User: The target is an antibiotic biosynthesis monooxygenase from Alphaproteobacteria.

Target sequence: MTAIGIIATLRVQPGKEEAFEGVFAELAAAVNANEAGNSFYKLFRTEAAGVYKVMECYDNEAAVEAHRASEHFRSLGAKLGPCLAGAPEIEKLTGA

Starting minibinder sequence: SRPFTPAERERFDLSTFIDMTDYMLAFLAGGQDGSPEGQAERRAGIADFEREFAELAAKYPGSPLMKTIRRQRAEVRRLQ

Modelled complex:
């Protein structure tokens, strides 16, 4: 089974960084607690103000599908959307 | 690690677009930055989405995952 990596770039509206980070912390905790097929799910700040990277690693495509379908992703993701300043960018990678 | 079969490549390409589109739908449904810069970012994101949609629809017209993608596209258009 080929591991799947995801790097998401999220741009957050000025002044909403604290709210965004708080909701993301709840999401990351839920992923860690409920998604056996996820091995890494973390938020990183970049040098550009308000620009974040999410780094994710899954055992296989089925694990990614389970993450996308999860109640915690759908409900907490809905709280993240209002914080964003622009469309998310996603890079999806296969394990070497 | 072996190369993808054509079926695996199709699933990977389409599921990647589905994942990206879910993030975009959350963005479009959220409060928008009313500034000229915020509106330009919104338009650019939708334009990029439509370009990628057209490419995938041409490449994989009969895929079962295209039903999901067309449903997502309808939602993008409703929210833009």
């Amino acid at each position: 089974m080929t591991a799947i990596g995801i790097i998401a770039t999220l741009r957050v509206q000025p002044g909403k960084e604290e709210a965004f980070e708080g909701v993301f912390a709840e999401l990351a905790a839920a992923v860690n607690a409920n998604e056996a097929g996820n091995s890494f799910y973390k938020l990183f700040r970049t040098e550009a103000a308000g620009v974040y990277k999410v780094m994710e690693c899954y055992d296989n495509e089925a694990a990614v599908e389970a993450h996308r379908a999860s109640e915690h992703f759908r409900s907490l993701g809905a709280k993240l959307g209002p914080c964003l300043a622009g469309a998310p960018e996603i890079e999806k990678l296969t394990g070497a | 690690s072996r190369p993808f079969t054509p079926a695996e490549r199709e699933r990977f390409d389409l599921s990647t677009f589905i994942d990206m589109t879910d993030y975009m739908l959350a963005f479009l449904a959220g409060g928008q930055d009313g500034s000229p810069e915020g509106q330009a970012e919104r338009r650019a994101g939708i334009a990029d989405f439509e370009r990628e949609f057209a490419e995938l629809a041409a490449k994989y017209p009969g895929s079962p995952l295209m039903k999901t993608i067309r449903r997502q596209r309808a939602e993008v258009r409703r929210l833009q």

None of these binders has been made or tested, and all structures and binding effects are computed.

How would you tag the binder variant R11Y+D22Q: better, worse or tie?

Model: A predicted tie. On the binder's first helix, Arg11 forms a salt bridge with target Glu65 and rests against target Glu61, whereas Tyr11 hydrogen-bonds to both. Binder Gln22 lies against target Arg68 as Asp22 does, and binder Ser15 loses its hydrogen bond to Glu61. These polar exchanges may roughly cancel, and the starting design remains the parent sequence.

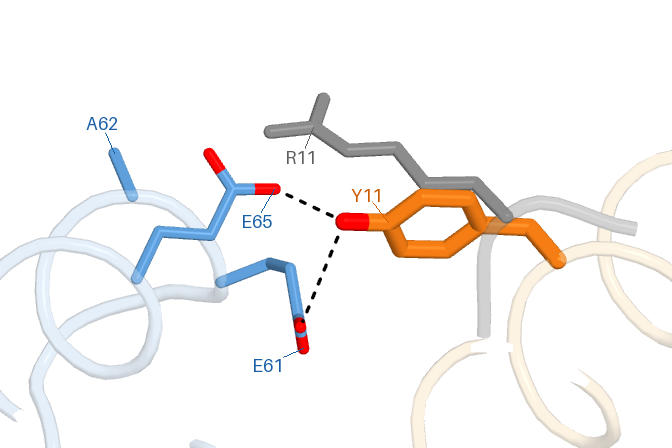
R11Y is shown near target Glu61 and Glu65, with the old side chain gray, the new one orange and target residues blue. The close-ups each come from a single predicted structure, whose polar contacts are dashed; only those that persist from model to model count as bonds in the text.

User: What is the expected binding outcome of A26I relative to the parent sequence?

Model: Likely much improved. Binder Ala26 only grazes target Gly77, Gly81 and Pro82, while isoleucine settles against Phe73 and Gly77 in a helical part of the target. Glycine leaves room beside the aromatic ring, and the larger hydrophobic side chain probably fills it. Binder Ile18 loosens from target Arg68, apparently at little cost. A26I joins the parent sequence.

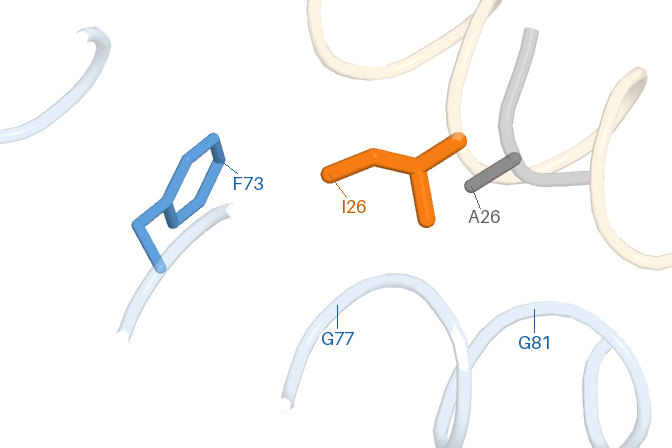
A26I is shown with target Phe73, Gly77 and Gly81.

User: Say we put I18Q into the binder. Gain, loss or no real change in binding?

Model: No real change is predicted. Binder Ile18 now only brushes target Arg68, and glutamine finds no lasting partner, so this first-helix position seems to contribute little. Binder Glu41 picks up a contact with target Ala85, without evident benefit. The parent sequence keeps Ile18.

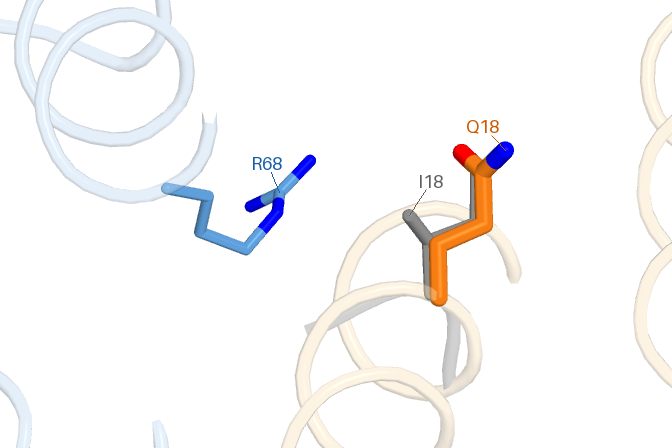
I18Q is shown beside target Arg68.

User: Does S15Y push affinity up or down?

Model: Down, according to the predictions. Binder Ser15 hydrogen-bonds to Lys92 on a target strand. Tyrosine gives that up to lie against target Glu61 and Glu65, hydrogen-bonding to the latter, while binder Ile18 regains target Arg68. The added contacts do not compensate, which suggests that the Lys92 bond or a compact side chain matters here. Ser15 stays.

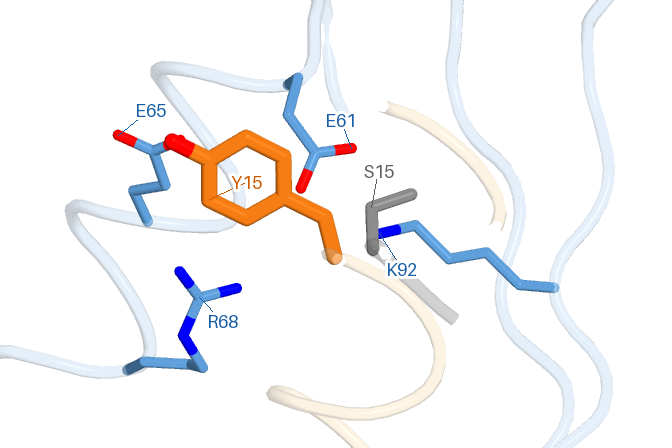
S15Y is shown with target Glu61, Glu65, Arg68 and Lys92.

User: Is the E41L variant better, worse or a tie?

Model: It is predicted to be worse. Glu41, on the binder's second helix, forms a salt bridge with the target's Arg11. Leucine cannot pair with that charge and only skims target Ala85. A backbone hydrogen bond appears between binder Gly31 and target Gly81, but the lost salt bridge probably outweighs it. The parent sequence keeps Glu41.

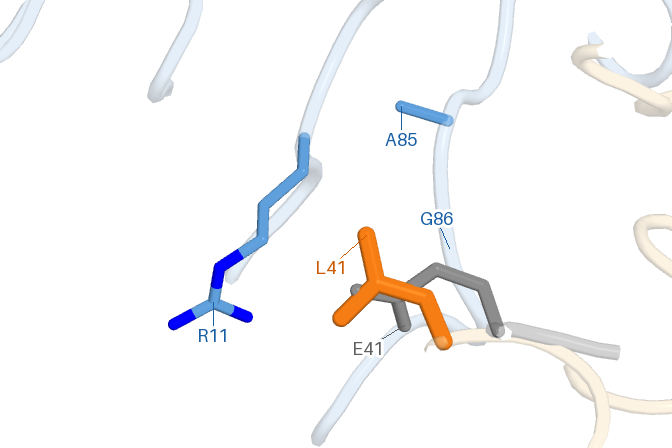
E41L is shown with target Arg11, Ala85 and Gly86.

User: How is M24L expected to bind compared with the parent sequence?

Model: Likely more strongly. Met24, on the binder's first helix, makes only glancing contact with target Ala87 and Pro88, and leucine just grazes Ala87. Binder Tyr23 also loses its hydrogen bond to target Glu56. These contacts do not explain the improvement. M24L is carried forward alongside A26I.

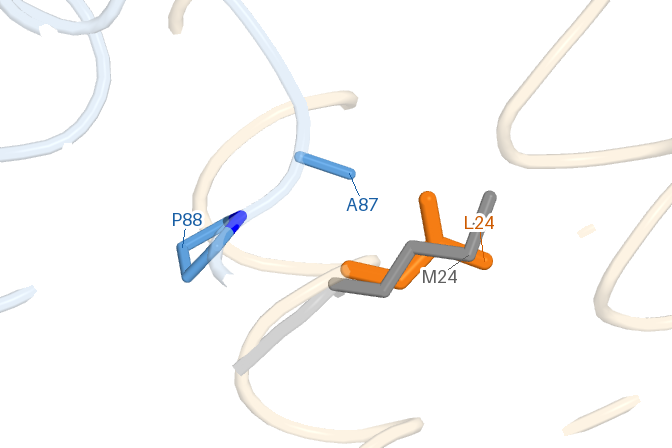
M24L is shown near target Ala87 and Pro88.

User: Suppose the binder carries G31A. Is that a gain, a loss or no real change?

Model: No real change in computed binding. Binder Gly31 has no persistent target contact in the parent sequence, and alanine's methyl group only just reaches target Pro82. Alanine generally suits a helix better than glycine, but no advantage shows here, so Gly31 stays.

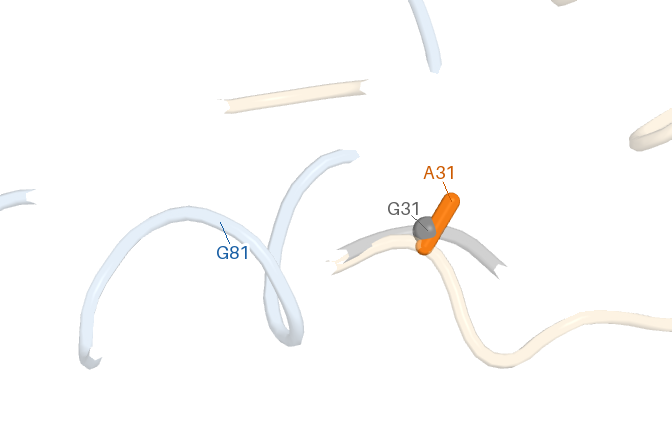
G31A is shown near target Gly81.

User: In your view, does M20I move affinity up or down?

Model: Neither direction, the predictions suggest. Binder Met20 sits against Ile90 on a target strand, and isoleucine does the same, so either hydrophobic side chain seems adequate. The hydrogen bond from binder Tyr23 to target Glu56 returns without a clear benefit. The parent sequence retains Met20.

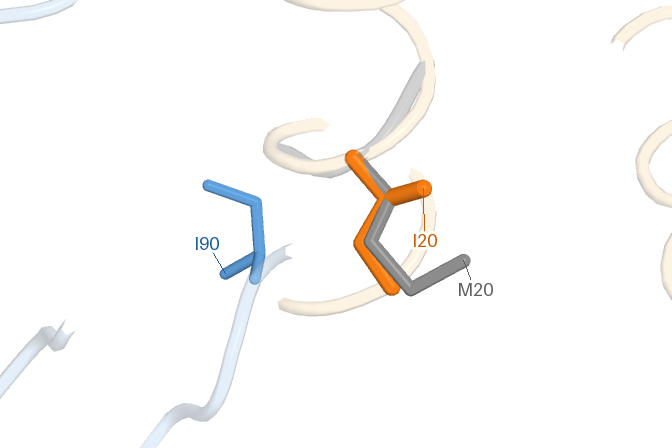
M20I is shown beside target Ile90.

User: Which tag fits Y23L+G38V: better, worse or tie?

Model: Better, by a large predicted margin. Binder Tyr23 contacts target Phe73, Pro88 and Ile90, and leucine keeps Phe73 and Pro88 while exchanging Ile90 for Arg68. On the binder's second helix, Val38 reaches target loop residue Gln13, where Gly38 has no stable contact. A salt bridge from binder Asp22 to Arg68 is lost.

Leucine may fit this largely nonpolar patch more neatly, and valine may extend the interface, but their contributions cannot be separated. Both substitutions enter the parent sequence.

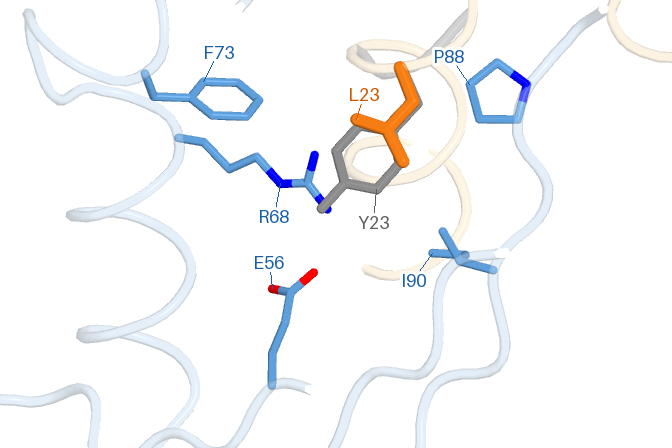
Y23L is shown with target Glu56, Arg68, Phe73, Pro88 and Ile90.

User: What binding outcome is expected for F4W+L23M against the parent sequence?

Model: Likely impaired. In a binder loop, Trp4 rests on target Thr94 just as Phe4 does. Binder Met23 keeps target Phe73 and Pro88 but loses leucine's contact with target Arg68, which pairs with binder Asp22 again. Flexible methionine may fit less snugly, though the bulkier tryptophan could also be responsible. Neither substitution is kept.

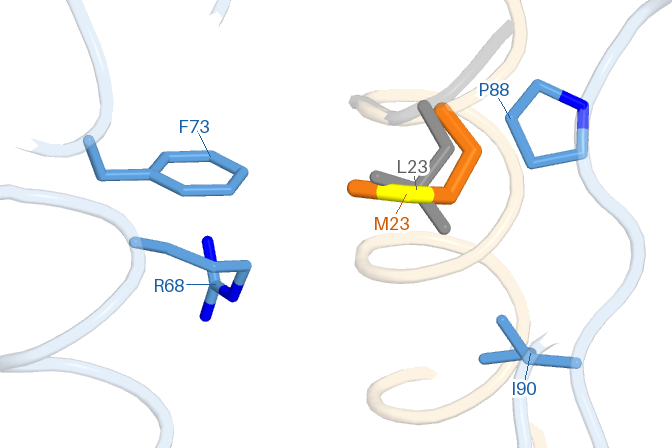
L23M is shown with target Arg68, Phe73, Pro88 and Ile90.

User: Say we introduce F27W. Gain, loss or no real change?

Model: A predicted loss. Phe27, on the binder's first helix, lies along the target loop of Leu84, Ala85, Gly86 and Ala87. Tryptophan keeps those contacts, adds target Pro88 and hydrogen-bonds to the Leu84 backbone. However, binder Leu23, Val38 and Glu41 lose their respective contacts with target Arg68, Gln13 and Gly86, while binder Asp22 pairs with Arg68. The larger ring may shift the rest of the interface. Phe27 stays.

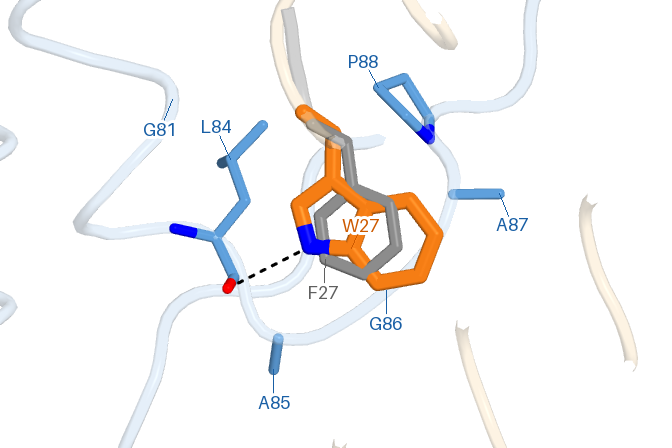
F27W is shown with target Gly81 and the loop from Leu84 to Pro88.

User: Which way does F27S push affinity?

Model: Sharply down, as modelled. Serine touches target Leu84 and Pro88 and hydrogen-bonds to the Gly86 backbone, but gives up the ring's contacts with Ala85 and Ala87. Binder Leu23 loses target Arg68 and Phe73, and binder Glu41 loses its salt bridge to target Arg11, although binder Val38 gains Ala85. A small polar side chain probably cannot seat the binder on this loop as phenylalanine does. The parent sequence is unchanged.

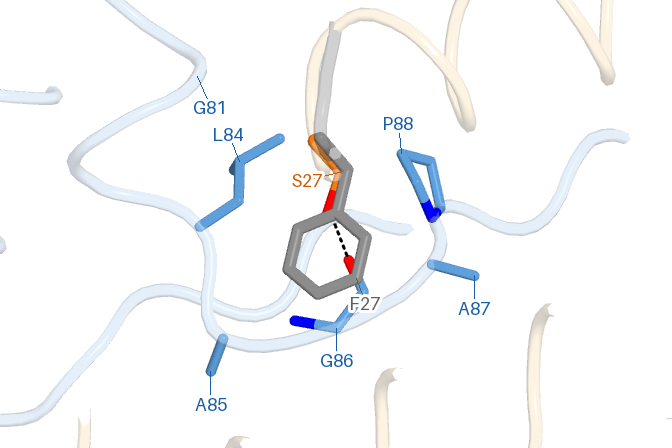
F27S is shown with target Gly81 and Leu84 through Pro88.

User: How would you tag F4L: better, worse or tie?

Model: A tie in predicted binding. Binder Phe4 leans on target Thr94, while leucine makes no sustained contact with the target. That interaction therefore looks dispensable, but with nothing gained, the parent sequence keeps Phe4.

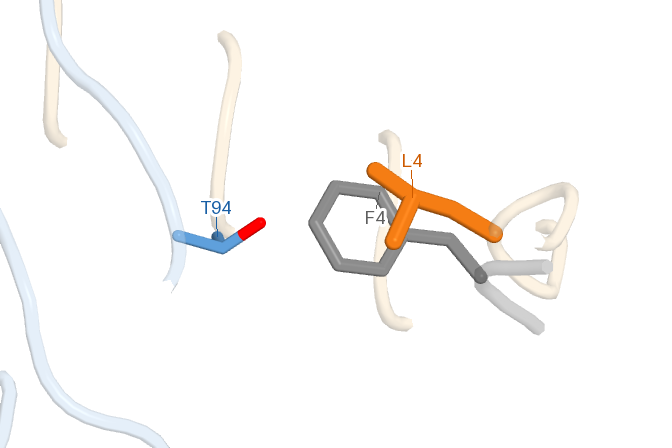
F4L is shown near target Thr94.

User: What is the expected binding of S15T relative to the parent sequence?

Model: Likely comparable. Threonine preserves binder Ser15's hydrogen bond to target Lys92 and adds a contact with target Glu61. Together with S15Y, this suggests that the position suits a small hydroxyl-bearing side chain that can bond to the lysine. Ser15 is retained.

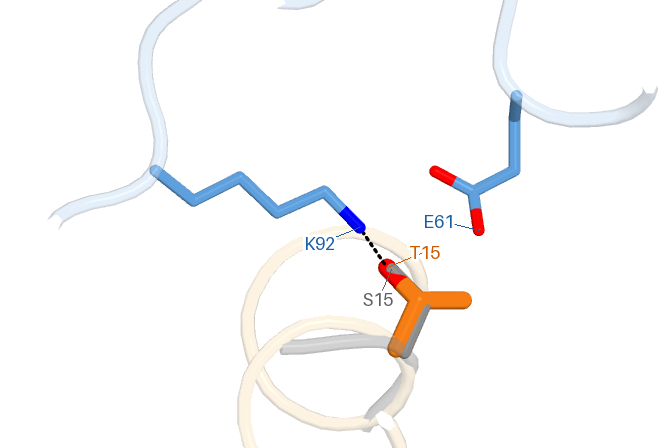
S15T is shown with target Glu61 and Lys92.

User: Suppose we build in L24W+I26Y. Gain, loss or no real change?

Model: A large predicted loss. Binder Trp24 sits against target Ala87 and Pro88, which Leu24 only brushes. Binder Tyr26 keeps isoleucine's contacts with target Phe73 and Gly77 and adds Ala78. Meanwhile, binder Leu23 loses target Arg68 and Phe73, and binder Asp22 pairs with Arg68. The added bulk may lift Leu23 from its site, though neither substitution can be blamed individually. Both are dropped.

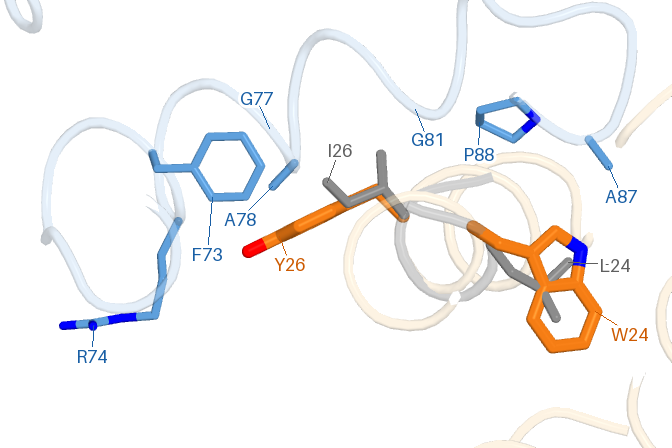
L24W+I26Y is shown with target residues including Phe73, Gly77, Ala78, Ala87 and Pro88.

User: Would F12H+F27E send affinity up or down?

Model: Far down, by prediction. Binder Phe12 contacts target Lys92 and Thr94, and histidine keeps only Lys92. Binder Glu27 still meets target Leu84, Ala85 and Gly86 and hydrogen-bonds to the Gly86 backbone, but loses Ala87. Binder Leu23 leaves target Arg68 and Phe73 for Ile90, and binder Glu41 loses Gly86. New contacts from binder Asp22 to Arg68 and binder Leu24 to target Pro88 do not compensate.

A charge against this nonpolar loop is plausibly costly, in keeping with the result for polar Ser27, but His12 may contribute too. Neither substitution is kept.

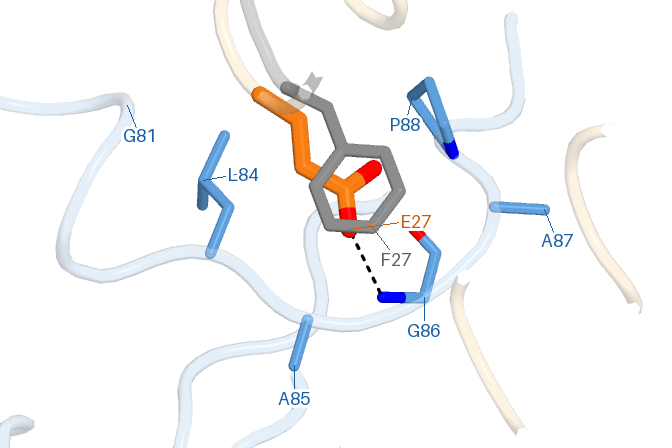
F27E is shown with target Gly81 and the loop spanning Leu84 to Pro88.

User: Which sequence ranks best overall?

Model: The variant carrying Y23L+M24L+A26I+G38V. It is predicted to bind far better than the starting design, and its interface is modelled with confidence.

Final sequence: SRPFTPAERERFDLSTFIDMTDLLLIFLAGGQDGSPEVQAERRAGIADFEREFAELAAKYPGSPLMKTIRRQRAEVRRLQ

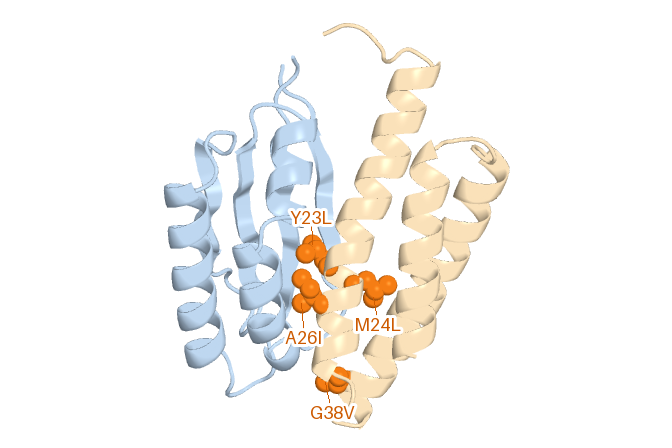
The whole final complex is shown with the target pale blue, the binder pale orange and the side chains that differ from the start as orange spheres.

User: What does this target want from a binder?

Model: The predictions favor a first helix with a hydrophobic face of well-matched size: binder Ile26 against target Phe73 and Gly77, binder Phe27 along the target loop from Leu84 to Ala87, and binder Leu23 against target Arg68, Phe73 and Pro88. Leu23 loses Phe73 in every variant with a large predicted drop. Leucine is also favored over methionine at binder position 24, for unclear reasons, while position 20 accepts methionine or isoleucine against target Ile90.

Around that face, they favor serine or threonine at binder position 15 for target Lys92, and an acidic side chain at binder position 41 for target Arg11. The best model also has binder Val38 on target Gln13, introduced only together with Leu23, and binder Asp19, never varied, forming salt bridges with target Arg68 and Lys92.

The predictions argue against serine, tryptophan and probably glutamate at binder position 27, tyrosine at 15, leucine at 41, and large aromatics at 24 and 26 together. Extra contacts or hydrogen bonds appear to be a poor trade when they displace the hydrophobic face.